# Designing a minibinder against a DsrE family protein

The target is a DsrE family protein from Actinomycetes.

Target sequence: MTAHLLIESGGPQTGPACERFLGDAARLARDGHQVVLFLVENGVTAAVPGTAPGVETFLSDGGELWVDTFSAAQRALPADDLTPRARLVEMDDVAAKLLEPRIRAVWH

Starting binder sequence: GRAEIIEVEYDPDYTKYTIEIEDEDGNERIVYLYFDRKDKKLRLFVKGEDEPEIREFDADSFLD

Modelled complex:
Amino acid sequence: MTAHLLIESGGPQTGPACERFLGDAARLARDGHQVVLFLVENGVTAAVPGTAPGVETFLSDGGELWVDTFSAAQRALPADDLTPRARLVEMDDVAAKLLEPRIRAVWH
Amino acid sequence: GRAEIIEVEYDPDYTKYTIEIEDEDGNERIVYLYFDRKDKKLRLFVKGEDEPEIREFDADSFLD
């Protein structure tokens, strides 16, 4: 079991690559890895219910969803507009996660 | 422990976060987190007394 921090910055409106990355995240979670999917910049739009089916699959497979507070505020997305499964975080939480000894991270 | 963002630098080529982390013993460390768009790298630098801790992560899918 490996801990993963997967960072999505483009969001679903930049093309199909976002859903492919979300599918990879879901597969890791389904395989029993600890996976945090962190949405930043335009990626935060994937946390809006109905916007990115891959996020729902990821959460159903046991994944944990983080959303950057600053990026969401920039886009006028209050917590009520996001899936209730989203944890609003800041980059200090992300830095602490990256310091974990066996963390693997990808910024998409 | 606790952490606090103490500075953010926005640049067209990167976004840099300076973060102060305090461990359970009250020792403070400075961490630099870069989202480097020019190099397509996520970088974490930890300022330490013995050896600097440097972690670098690719910005592309690691599953390829």

All structures and binding effects described here are computed, not measured.

## Round 1: F35W

Binder Phe35, on strand 3, rests against target Ile7, Met91 and Trp107. What does the larger ring of tryptophan do here?

Prediction: The variant scores level with the starting design, which remains the running best. Trp35 adds target Phe38 and Val40 as neighbors and hydrogen-bonds to Glu41. However, binder Tyr10 and Leu42 lose target Phe70 and Leu98, respectively, which may cancel the benefit.

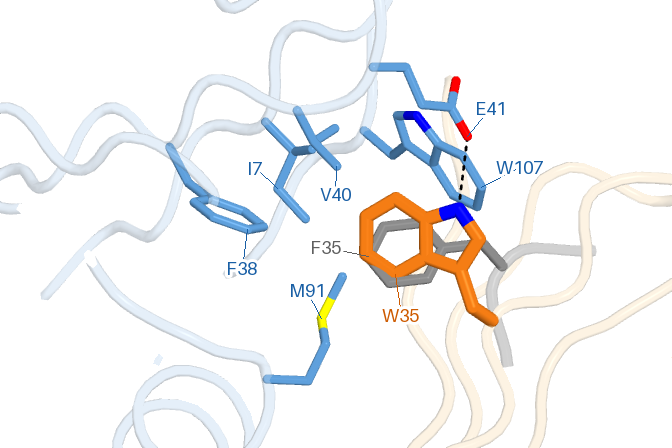
F35W, with the old side chain gray, the new one orange, and target residues including Ile7, Glu41, Met91 and Trp107 blue. In every panel, a dashed line is a polar contact in that particular model; the description keeps to bonds found in a majority of the models.

## Round 2: I19T and L44R

Binder Ile19, on strand 2, touches target Asp92, while Leu44, on strand 4, meets target Ala95, Leu98 and Leu99. How do threonine and arginine compare?

Prediction: The pair brings a large predicted loss and is dropped. No reliable bound structure emerges. Polar groups may suit this largely nonpolar helix face poorly, but the two effects cannot be separated.

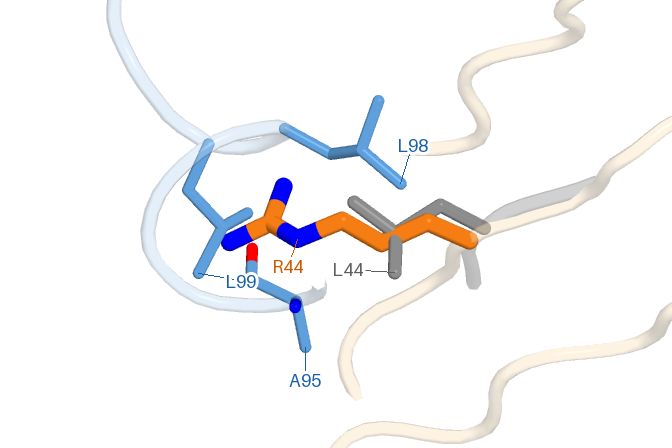
L44R, overlaid on the earlier design's pose, beside target Ala95, Leu98 and Leu99.

## Round 3: Y17I

On strand 2, binder Tyr17 lies against target Met91. What happens with isoleucine in its place?

Prediction: Predicted affinity decreases sharply, so Tyr17 stays. The binder's placement becomes uncertain. Aromatic rings pair well with methionine, and the shorter isoleucine probably cannot supply the same broad surface.

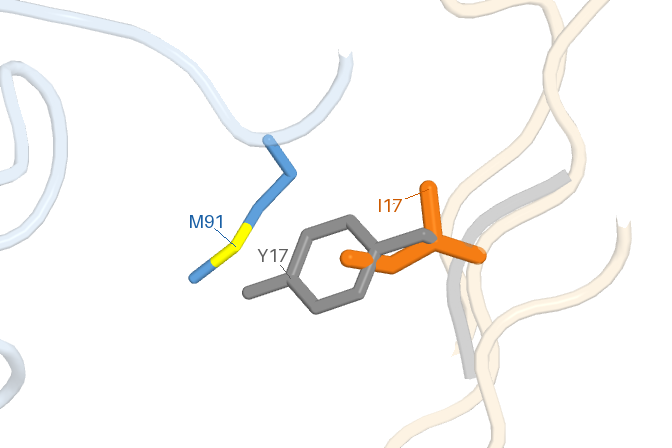
Y17I, overlaid on the earlier design's pose, with target Met91.

## Round 4: A59M

Binder Ala59 sits in a loop, touching target Trp107. Does the longer methionine make a difference?

Prediction: The calculation shows no real preference, and alanine is retained. Met59 reaches target His108 as well as Trp107, but the cost of ordering a flexible side chain may offset that contact.

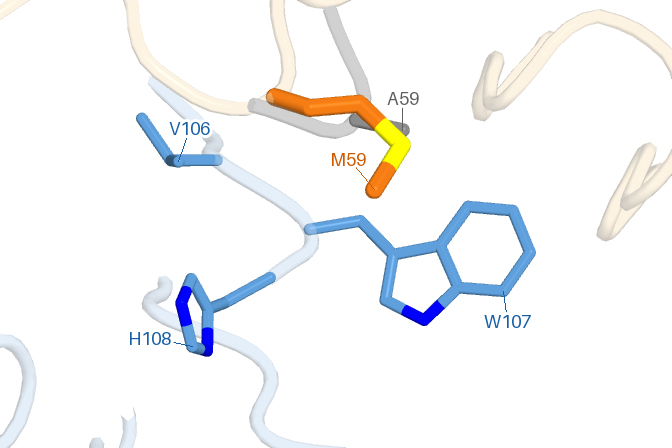
A59M near target Val106, Trp107 and His108.

## Round 5: L42M and V46Y

On binder strand 4, Leu42 contacts target Leu98 and Trp107, and Val46 grazes target Leu99. How does the design fare with methionine and tyrosine there?

Prediction: It scores far below the running best and is set aside. With no dependable model of the complex, this round alone cannot show which change is responsible.

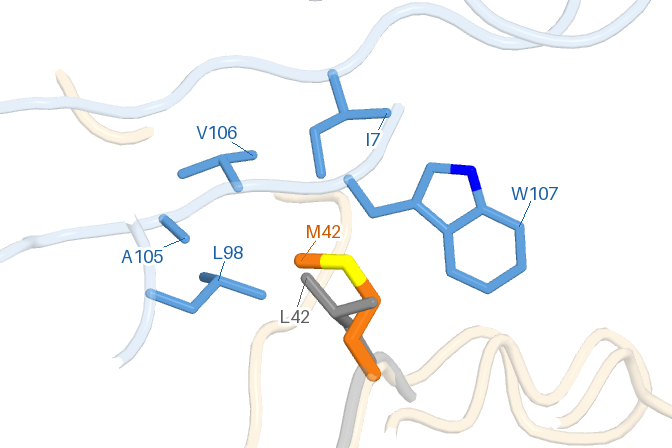
L42M among target Ile7, Leu98, Ala105, Val106 and Trp107.

## Round 6: I19E

Binder Ile19 leans on target Asp92 from strand 2. What follows when it becomes glutamate?

Prediction: The change is strongly disfavored by the calculation, and Ile19 is kept. The binding geometry is unresolved. Losing nonpolar surface is a plausible cause, perhaps compounded by repulsion from target Asp92.

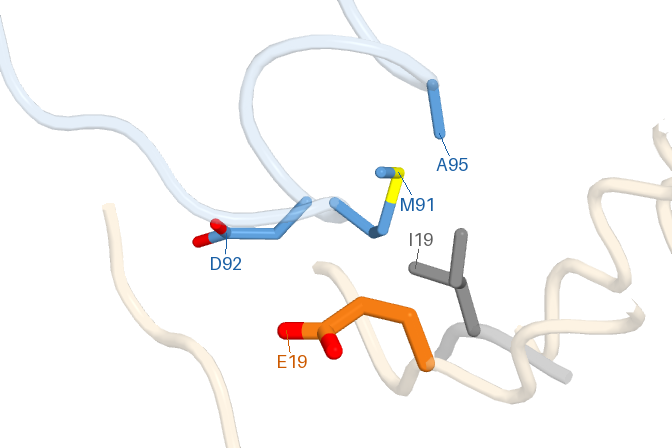
I19E with target Met91, Asp92 and Ala95.

## Round 7: L42M

Binder Leu42 touches target Leu98 and Trp107. What does methionine do when it is the only change?

Prediction: It is expected to hurt greatly and is not adopted. Again the binder cannot be placed reliably, so this change alone could account for round 5. Both residues are hydrophobic, which suggests that leucine's branched shape matters.

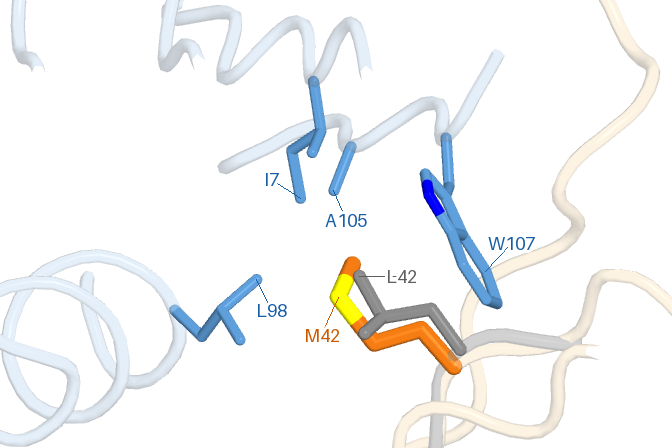
L42M beside target Ile7, Leu98, Ala105 and Trp107.

## Round 8: E4Y and R55Y

Binder Glu4, on strand 1, brushes target Asp92. Binder Arg55, on strand 5, touches target Leu99 and hydrogen-bonds to the backbone of Leu98 and Glu100. What if both become tyrosine?

Prediction: The variant scores below the running best and is discarded. Its pose is too uncertain to explain why, and either ring could be responsible.

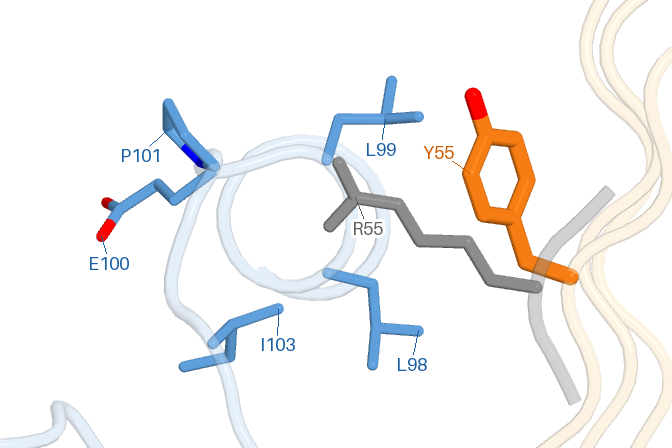
R55Y near target Leu98, Leu99, Glu100, Pro101 and Ile103.

## Round 9: I19K and E53K

Binder Ile19 contacts target Asp92, whereas binder Glu53, on strand 5, has no consistent partner. How do two lysines fare?

Prediction: Predicted affinity decreases steeply, and neither is kept. No trustworthy pose is found, although lysine could in principle pair with aspartate. Together with rounds 2 and 6, this suggests that position 19 needs a nonpolar side chain, though E53K may contribute.

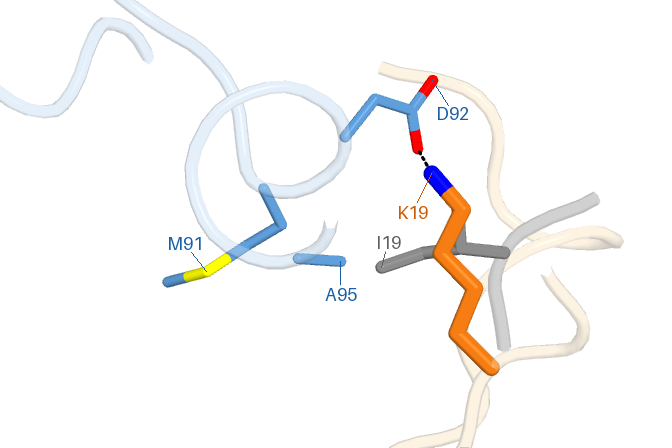
I19K with target Met91, Asp92 and Ala95.

## Round 10: A3S

Binder Ala3, on strand 1, sits against target Asp92. What is the effect of adding a hydroxyl group?

Prediction: A large predicted gain makes this the running best. Ser3 keeps the contact and hydrogen-bonds to Asp92, whose carboxylate is a good acceptor. Binder Ile21 now meets target Ala95 and Ala96, and binder Leu33 reaches target Val94. The new bond may help seat the sheet against the target helix.

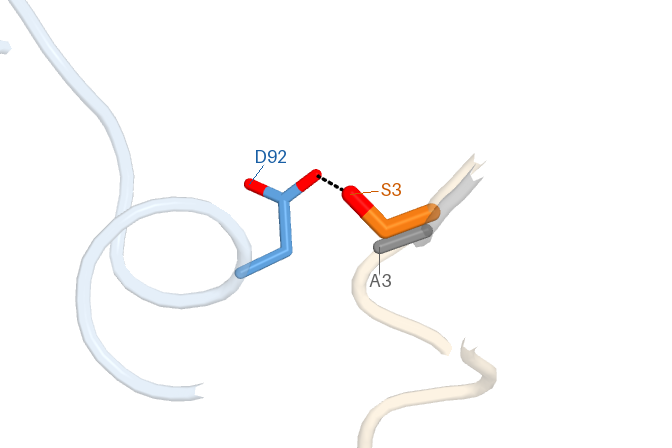
A3S beside target Asp92.

## Round 11: L42Y

In the running best, which now carries Ser3, binder Leu42 rests on target Leu98. How does tyrosine compare?

Prediction: Tyrosine is disfavored by the calculation, so leucine stays. The ring adds target Ala105 and Trp107, and some contacts form elsewhere, but binder Leu33 and Leu44 lose target Val94 and Ala95, respectively. Its bulk may disturb packing along the helix.

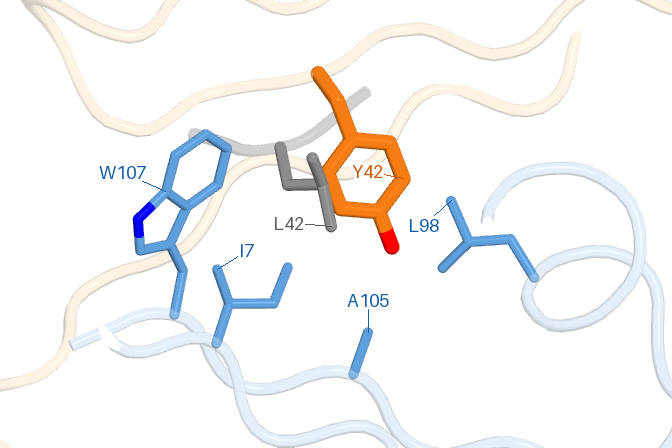
L42Y among target Ile7, Leu98, Ala105 and Trp107.

## Round 12: D64N

Asp64, at the binder's C-terminus, makes no lasting contact with the target. Does swapping it for neutral asparagine matter?

Prediction: Predicted affinity is essentially unchanged, and the running best stands. Asn64 also lacks a stable partner, so this charge probably matters little.

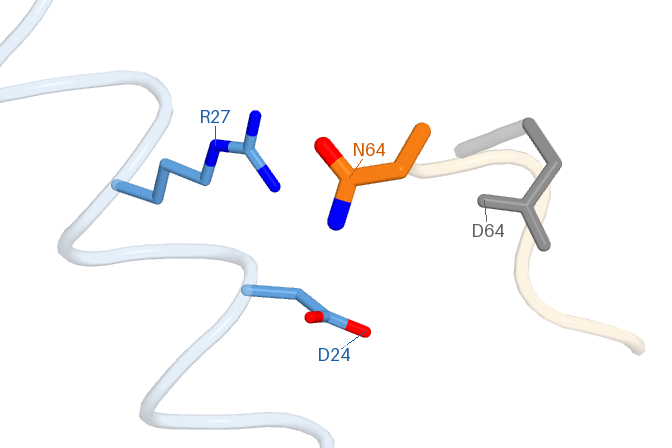
D64N with target Asp24 and Arg27.

## Round 13: F57L

On strand 5, binder Phe57 lies against target Leu98, Ile103 and Ala105. What happens when leucine replaces the ring?

Prediction: The two designs score about equally, and Phe57 remains. Leu57 touches target Val106 instead. Binder Arg55 loses contacts with target Leu99 and Glu100, while binder Phe62 gains target Phe21 and Asp24, so the rearrangements may balance.

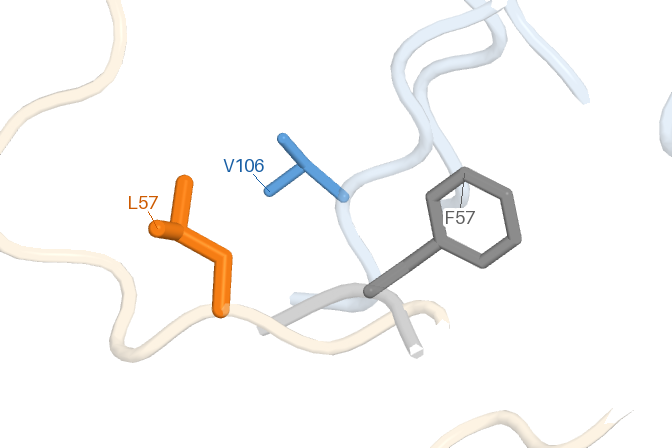
F57L near target Val106, with the old binder overlaid on the new pose.

## Round 14: D58M and F62P

In the binder's C-terminal loop, Asp58 skims target Ala105, Val106 and Trp107, while Phe62 has no persistent contact in the running best. What do methionine and proline do there?

Prediction: Predicted affinity increases, and both changes join Ser3 in the running best. Pro62 nestles against target Leu6, Phe21, Asp24 and Val106, and binder Leu63 reaches target Arg27. Met58 only grazes target Trp107. Proline's rigid ring may settle the loop, but neither change is tested alone.

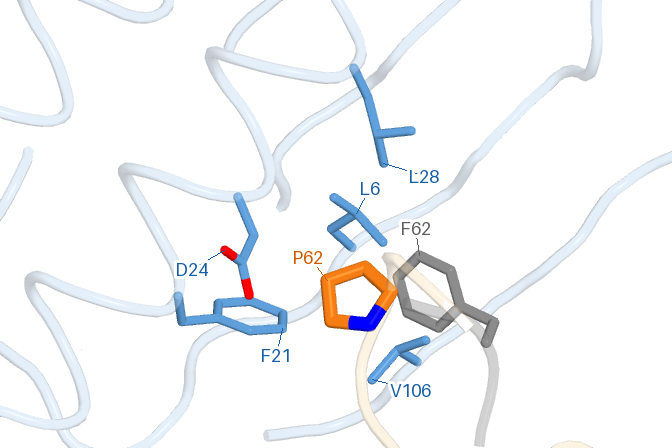
F62P among target Leu6, Phe21, Asp24, Leu28 and Val106, with the old binder overlaid on the new pose.

## Round 15: K41L and F57L

Binder Lys41, on strand 4, lightly touches target Trp107, and binder Phe57 contacts target Leu98, Ile103 and Ala105. What if both become leucine?

Prediction: The pair scores far below the running best and is dropped. Leu41 still only brushes Trp107, and Leu57 retains just Ala105. Since F57L is neutral in round 13, K41L may be the cause, but the altered loop could also make Phe57 more important.

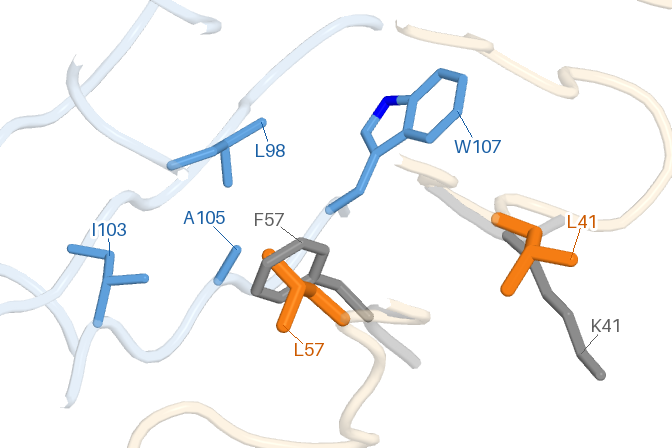
F57L and K41L with target Leu98, Ile103, Ala105 and Trp107.

## Round 16: L33M

Binder Leu33, on strand 3, meets target Met91 and Val94. How does methionine fare in this spot?

Prediction: It is expected neither to help nor to hurt, so leucine is retained. Met33 extends to target Ala95 and Leu98, while binder Pro62 loses target Val106. The site seems to accept either hydrophobic residue.

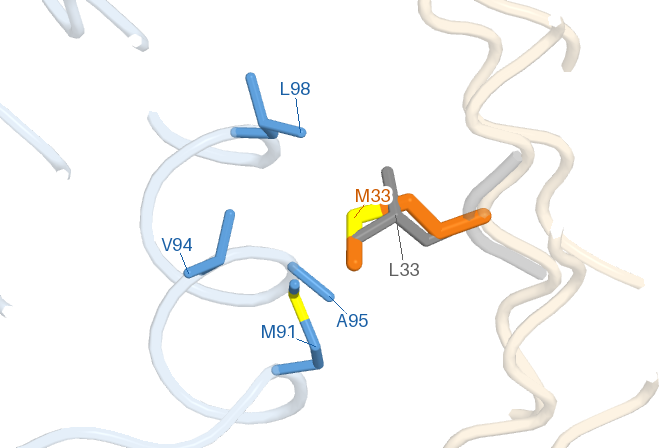
L33M beside target Met91, Val94, Ala95 and Leu98.

## Round 17: L42F

Binder Leu42 contacts target Leu98. What comes of phenylalanine, an aromatic residue without tyrosine's hydroxyl?

Prediction: The result is a predicted loss, and Leu42 stays. Phe42 adds target Ile7, Met91, Val94 and Trp107, but binder Phe35 trades target Ile7 for Val40 and Glu41. As with methionine and tyrosine, a poorer fit than leucine's is the likely explanation.

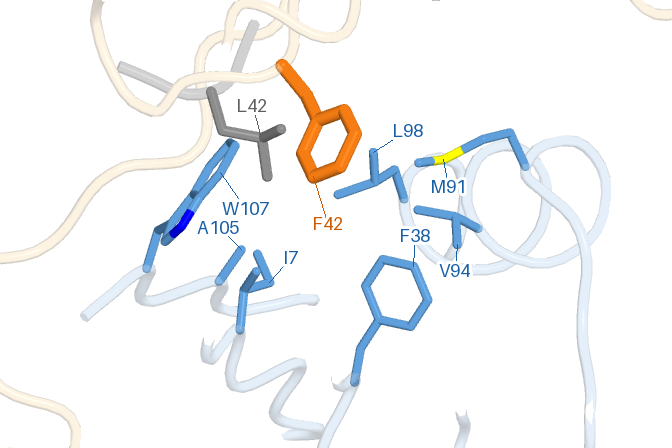
L42F among target residues including Ile7, Met91, Val94, Leu98 and Trp107.

## Round 18: R55E

From strand 5, binder Arg55 touches target Leu99 and hydrogen-bonds to the backbone of Leu98, Leu99 and Glu100. What does reversing its charge do?

Prediction: The variant scores far above the running best and replaces it. Glu55 holds no regular target contact, so its own interactions do not explain the result. Binder Ile19 gains target Ala95, and binder Leu42 moves from target Leu98 to Ile7 and Trp107. Releasing the arginine's bonds may let the sheet settle differently.

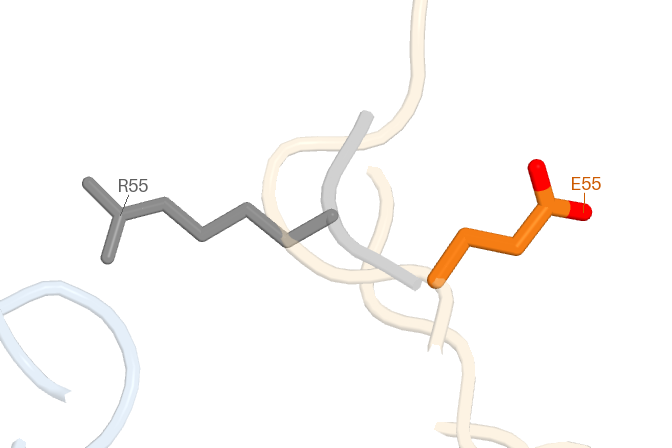
R55E, with the old binder overlaid on the new pose and no target residue near enough to draw.

## The overall best design

The best design carries A3S, R55E, D58M and F62P, a large predicted gain over the start, and its interface is modelled with confidence.

Final sequence: GRSEIIEVEYDPDYTKYTIEIEDEDGNERIVYLYFDRKDKKLRLFVKGEDEPEIEEFMADSPLD

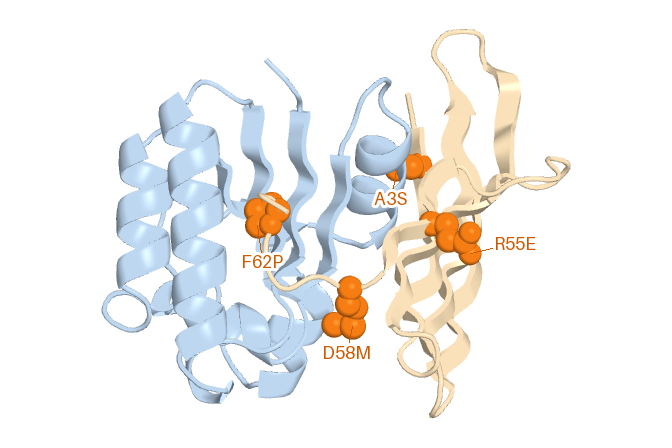
The whole final complex, with the target pale blue, the binder pale orange and the side chains that differ from the start as orange spheres.

## What this target wants from a binder

The predictions favor a largely nonpolar sheet against the target helix from Met91 to Leu99, supplied by binder Ile5, Tyr17, Ile19, Ile21, Leu33 and Leu44. They prefer tyrosine to isoleucine at position 17 and accept leucine or methionine at 33. At position 3, they favor a small hydrogen-bond donor, serine, facing target Asp92.

Against target Ile7 and Trp107, the calculation accepts phenylalanine or tryptophan at binder position 35 but prefers leucine at 42. It favors glutamate over arginine at 55, and Met58 together with Pro62 in the loop that runs past target Trp107 toward Phe21 and Asp24.

The predictions argue against polar or charged residues at binder position 19, most directly glutamate, and against methionine or the aromatic rings tried at 42. L44R and K41L are suspect, though each appears only alongside another change. Extra contacts alone are a poor guide, since several larger side chains touch more of the target with no predicted gain.